Researcher: What surface does this nanobody cover on its target, the bacterial DNA mismatch repair protein Vsr?

Modeller: A strand, the neighbouring helix and nearby loops. All structures and binding effects here come from computation, not measurement.

Researcher: Both chains are numbered sequentially, without antibody numbering.

Target: MDAAVRERFRRQRRDGTQPETALRSELHRRGRRFRVQYPVPGLPRRRVDIAFTRHRVAVFVDGCFWHGCPDHFVPPIRNRDWWLAKIEANRLRDQDTDRVLRAAGWEPIRVWEHLAPGLMADVVERRLGQE

Starting binder: QVQLQESGGGLVQAGDSLRLSCAASGRTFSTAPMGWFRQAPGKEREFVAGIGWIGGETHYADFVKGRFTISRDNVKNTVYLQMNSLKPEDTAVYYCAASLLKSPGITRRNVDYWGQGTQVTVSS

In silico complex, binder last:
Amino acid sequence: MDAAVRERFRRQRRDGTQPETALRSELHRRGRRFRVQYPVPGLPRRRVDIAFTRHRVAVFVDGCFWHGCPDHFVPPIRNRDWWLAKIEANRLRDQDTDRVLRAAGWEPIRVWEHLAPGLMADVVERRLGQE
Amino acid sequence: QVQLQESGGGLVQAGDSLRLSCAASGRTFSTAPMGWFRQAPGKEREFVAGIGWIGGETHYADFVKGRFTISRDNVKNTVYLQMNSLKPEDTAVYYCAASLLKSPGITRRNVDYWGQGTQVTVSS
């Protein structure tokens, strides 16, 4: 484990970017080509974390806190109703983004950040037409 | 990484009950949408019942609603399908399915792992 990489991921964990970087590295190691932070067709202010434009597969790495992971989300004691409403708003926006992607012929794939990068890559590659 | 093993199938009479079990191995079970599909000879594999990750909803195909109940035991990493009032039309191979995708439920589109299937045969 690269200690410098681990430290950088700790500083960025609330953005959900360290698991995304690990997934990108693994996909790159497997010889896959993709775009990052690709605009959602029809919703240009929303971004696909990892886009396979030839396959029309849109990958999102969802953070455990901001998306309410049942294993790792612990509701804050203060302002509990506000935080739960924020999580629900994220869920509704994700549903809307997925609907728009599917209408544009894209397959949205959402994975929890807590999955091992090899597992995330396996899930992604299964949808790239190897099956 | 994830292996699914079904059990509890068999030959029964119309009106009988069966309980299918699906034991999952792997550390991400509690966040995995899971479910049951079935395939009769000459037909496409079809959705039967699904259950979301902890706090997720259960969903049932119209043809089995009210007769079948899906549940999960996260301590045992096991999903169950209680099948009551079985009919000859329920005869099929029943497959456990799991997704590693973040999704409210399992669909044919999002399955990552299939079990090997368990035969359910319902005679008249």

In the binder's CDR3, L100 rests on target V123, L101 on I109, V123 and R127, and V111 grazes R127. Does the variant with L100->D, L101->D and V111->A bind more tightly?

Modeller: No, predicted binding is far weaker, with no reliable pose. Carboxylates probably suit that hydrophobic patch poorly.

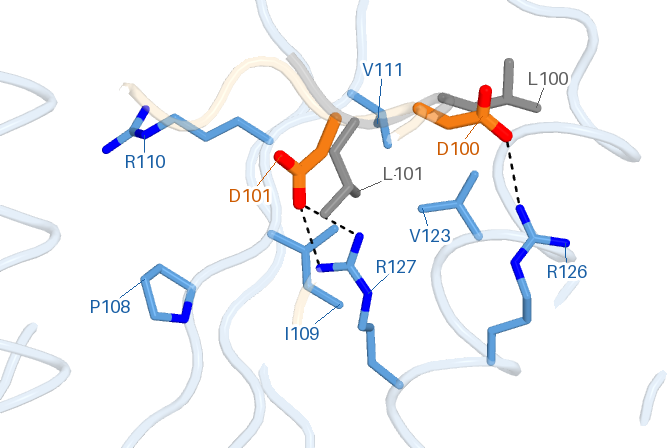
L101->D and L100->D near target I109, V123 and R127, with old side chains gray, new ones orange and target residues blue. In every panel, a dashed line is a polar contact in that particular model; some don't hold up in repeat predictions, and the text doesn't count them.

Researcher: Binder R109 skims target R127, and D112 forms salt bridges with R126 and R127. Do L101->T, R109->T and D112->Q hurt or help?

Modeller: They hurt predicted binding badly, leaving placement uncertain. Lost leucine packing and charge pairing could both contribute.

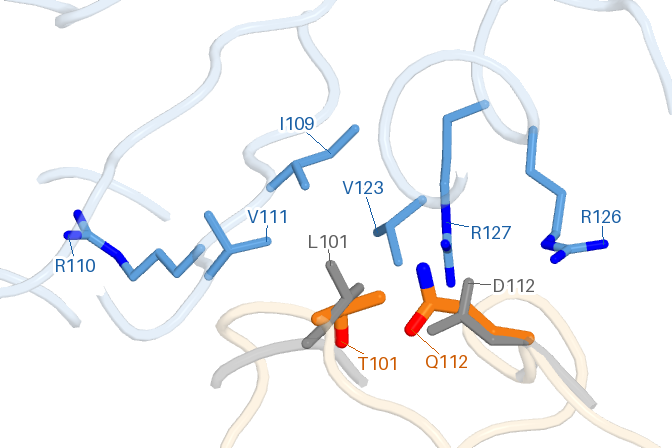
L101->T and D112->Q near target V123, R126 and R127.

Researcher: Like R109, CDR3's S99 only brushes target R127. Do S99->G and R109->G favour binding?

Modeller: They strongly disfavour it in the prediction, and no clear pose emerges. Such marginal contacts don't explain that; glycines may loosen the loop.

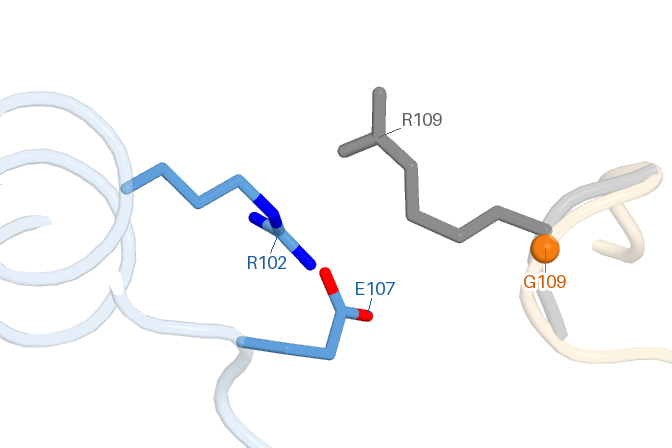
R109->G near target R102 and E107.

Researcher: In CDR1, T28 touches target L115 and S30 hydrogen-bonds to D71. Do T28->S, S30->T and L100->A affect binding?

Modeller: They seem to: modelled binding weakens sharply, without a dependable pose. Trimming side chains against L115 and V123 may cost packing.

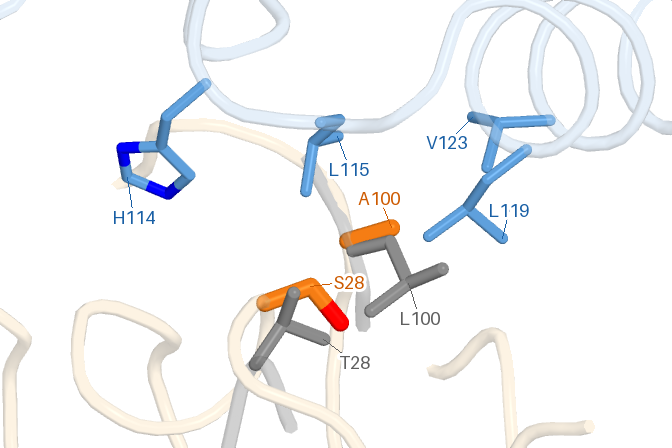
L100->A and T28->S near target L115, L119 and V123.

Researcher: CDR2's I54 grazes target P70. CDR3's K102 lies against D62, R110 and W112, with a salt bridge to D62 and a backbone hydrogen bond to R110. Would I54->R with K102->L hold the target more firmly?

Modeller: Yes, more firmly by prediction, making this the running best. L102 loses the salt bridge but keeps the backbone bond and adds target H67. R54 meets target R91 despite their like charges. Extra packing may explain the gain, but neither replacement is isolated.

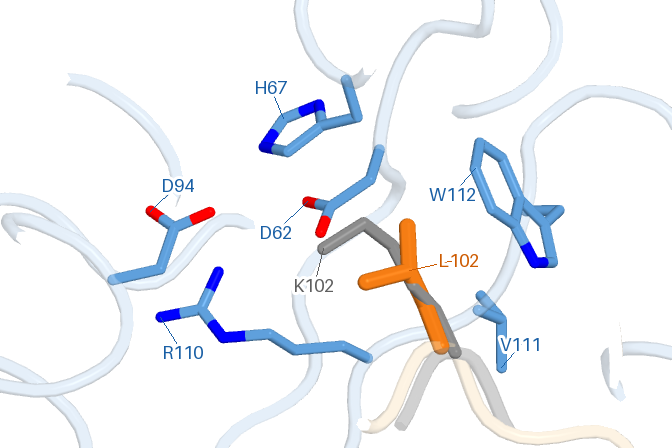
K102->L near target D62, H67, R110 and W112.

Researcher: CDR1's T31 now contacts target P70, W112 and H114, with a backbone bond to W112. Are T31->R and L102->E an improvement?

Modeller: No, a large predicted regression, with no trustworthy pose. Glutamate may repel target D62, and arginine may crowd the threonine's site.

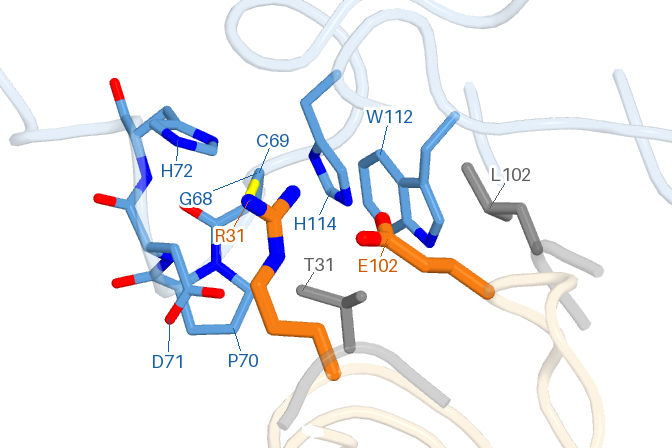
L102->E and T31->R, with target P70, W112 and H114.

Researcher: Binder L101 rests on target V123 and R127, and CDR3's N110 has a backbone bond to R127. Do L101->Q and N110->S tighten binding?

Modeller: No, computed binding is weaker. S110 keeps that bond, but Q101 packs against target I109 instead, so lost helix contact is the likelier cause.

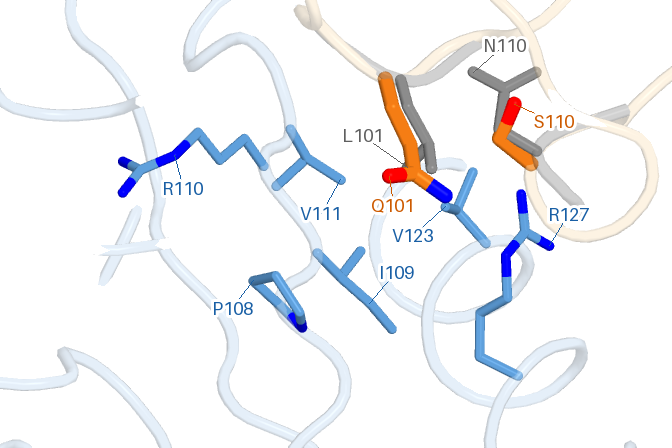
L101->Q and N110->S near target I109, V123 and R127.

Researcher: Binder S30 and N110 bond to target D71 and R127 respectively. Do S30->T and N110->Y hurt or help?

Modeller: They hurt predicted binding. Both bonds persist, and Y110 packs against target E107 and R127 and hydrogen-bonds to E107, while binder L102 loses H67. The contacts don't clearly explain the decline.

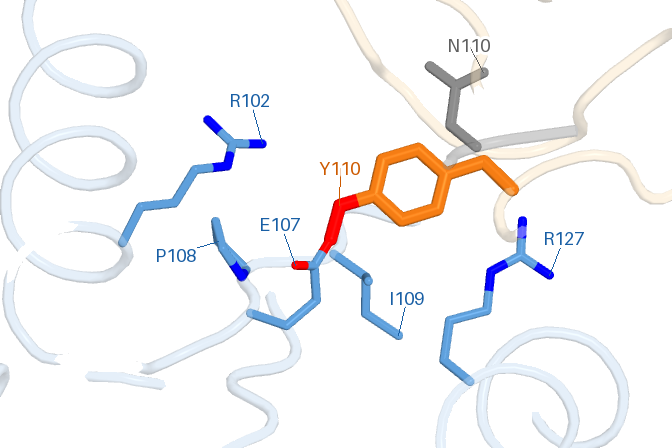
N110->Y near target E107 and R127.

Researcher: Binder T31 sits against target W112, R54 against R91, and R109 now pairs with E107 near R102. Do T31->P, R54->T and R109->H favour binding?

Modeller: They heavily disfavour modelled binding, and the pose is unresolved. Proline lacks a backbone NH and histidine is mostly uncharged, so hydrogen bonding and charge pairing may both suffer.

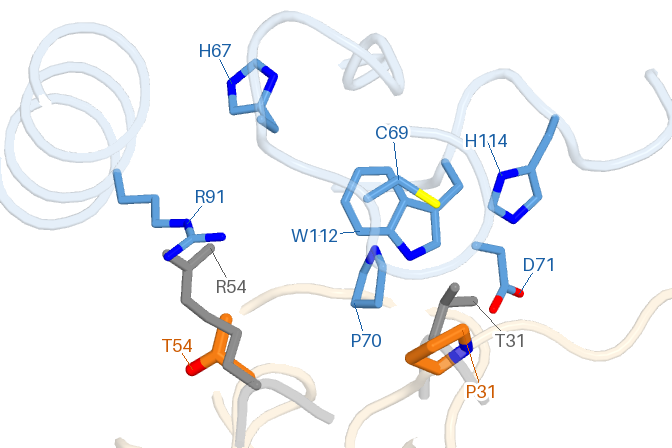
T31->P and R54->T near target P70, R91 and W112.

Researcher: Binder S30 bonds to target D71, while L100 and L101 cover L119, V123 and R127. Do S30->I, L100->D and L101->Y affect binding?

Modeller: Apparently: predicted binding falls steeply, with no credible pose. Isoleucine lacks the hydroxyl, and aspartate again faces a hydrophobic surface. Tyrosine's share is unclear.

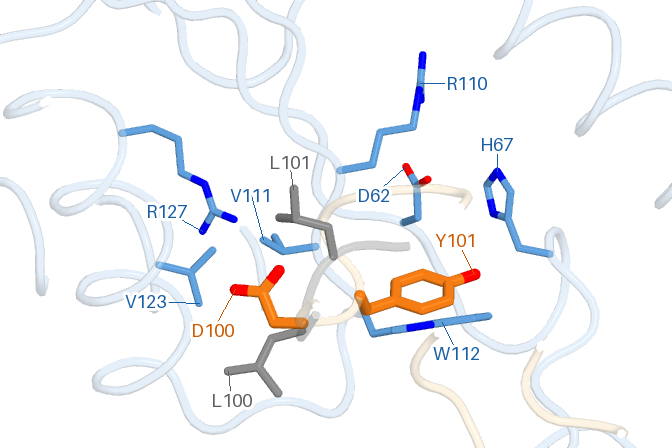
L101->Y and L100->D, with target V123 and R127.

Researcher: Binder L102 contacts target D62, H67, R110 and W112, while S30 and N110 retain their bonds. Would S30->T, L102->K and N110->Y hold more firmly?

Modeller: Yes, far more firmly by prediction; this becomes the running best. K102 restores the D62 salt bridge and adds target V111. T30 keeps D71, Y110 engages E107, binder S103 gains a backbone bond to target R110, and P104 meets I109. Only lysine separates this from the earlier T30 and Y110 variant, so it makes the difference in this setting, probably by anchoring CDR3 along the strand.

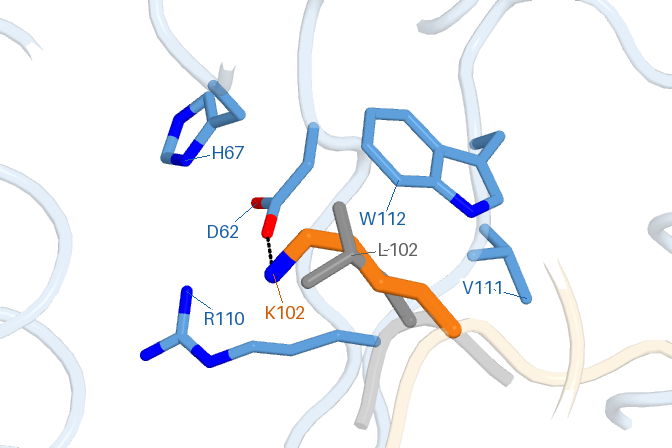
L102->K near target D62, H67, R110, V111 and W112.

Researcher: Binder R54 touches target R91, P104 touches I109, and Y110 bonds to E107. Are R54->G, P104->D and Y110->F an improvement?

Modeller: No, a major computed regression. G54 and D104 make no stable contact, and F110 keeps R127 but loses E107. Binder T28 gains target L115, yet S103 loses its backbone bond and K102 some packing, suggesting a looser CDR3.

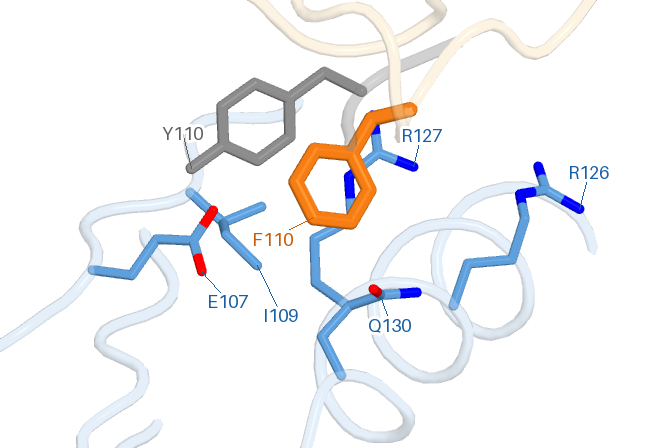
Y110->F near target E107 and R127.

Researcher: Binder T31 bonds to target W112, K102 to D62, and Y110 to E107. Do T31->L, K102->L and Y110->N tighten binding?

Modeller: No, predicted binding is much weaker. L31 keeps its packing, but those bonds vanish, along with the strand contacts of binder S103 and P104. The polar links probably work together.

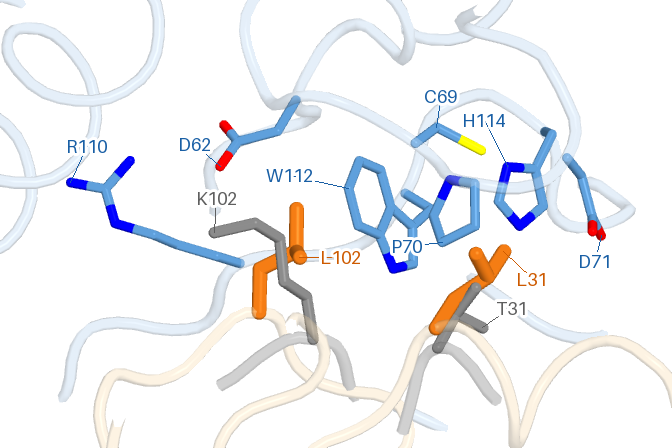
K102->L and T31->L near target D62, P70 and W112.

Researcher: Binder S99 skims target R127, and S103 bonds backbone to backbone with R110. Do S99->T and S103->H hurt or help?

Modeller: They greatly hurt modelled binding. T99 still only skims R127, while H103 loses the bond and merely brushes R102 and R110. Binder R54 leaves R91, and K102 leaves H67. Histidine may be too bulky beside the strand.

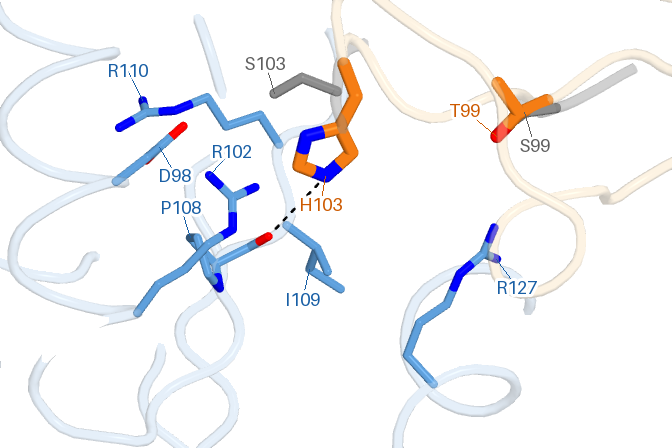
S103->H and S99->T near target R102, R110 and R127.

Researcher: Binder S99 lies by target R127, and Y110 grips E107 and R127. Do S99->G and Y110->P favour binding?

Modeller: They strongly disfavour predicted binding, leaving no convincing pose. Proline removes the aromatic ring, hydroxyl and backbone NH, and glycine may add flexibility.

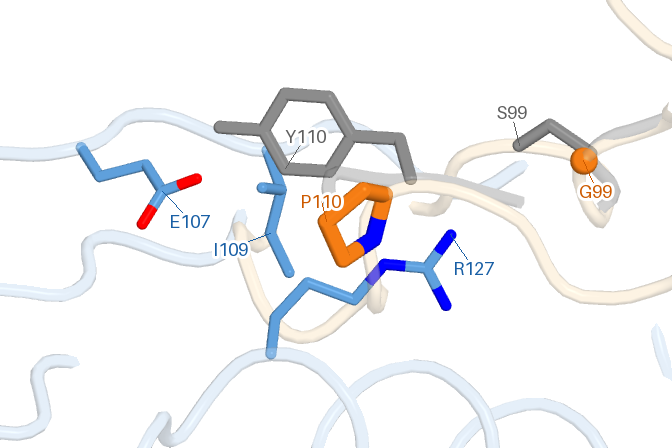
Y110->P and S99->G near target E107, I109 and R127.

Researcher: Which design is best overall?

Modeller: The one carrying S30->T, I54->R and N110->Y, with K102 restored. It is predicted to bind far better than the start, with a confidently modelled interface.

Final binder: QVQLQESGGGLVQAGDSLRLSCAASGRTFTTAPMGWFRQAPGKEREFVAGIGWRGGETHYADFVKGRFTISRDNVKNTVYLQMNSLKPEDTAVYYCAASLLKSPGITRRYVDYWGQGTQVTVSS

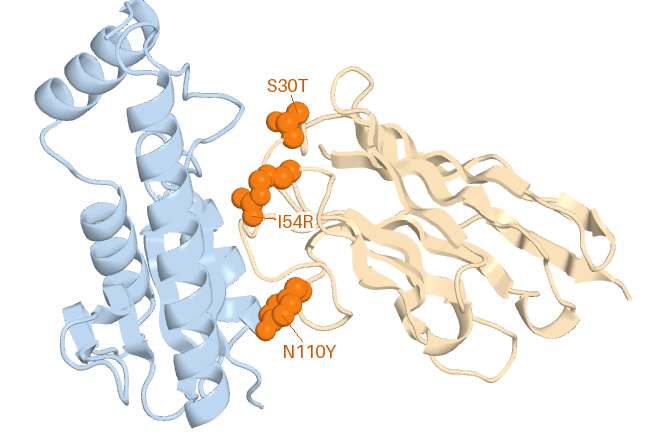
The final complex, with target pale blue, binder pale orange and side chains differing from the start as orange spheres.

Researcher: What does this target want from a binder?

Modeller: The predictions favour a CDR3 bonded along the target's strand, with K102 reaching D62, a small S103 beside R110, and P104 on I109. They favour leucines at binder 100 and 101 over the hydrophobic patch around V123, R109 and Y110 facing E107, and acidic D112 facing R126 and R127. Elsewhere, they keep a small hydroxyl at binder 30 for D71, T31 and W53 against P70 and W112, and R54 beside R91. Because replacements came in groups, individual preferences remain inferences, but the predictions argue against acids at binder 100 to 102, added bulk at 31 or 103, prolines at 31 or 110, and new glycines in CDR3.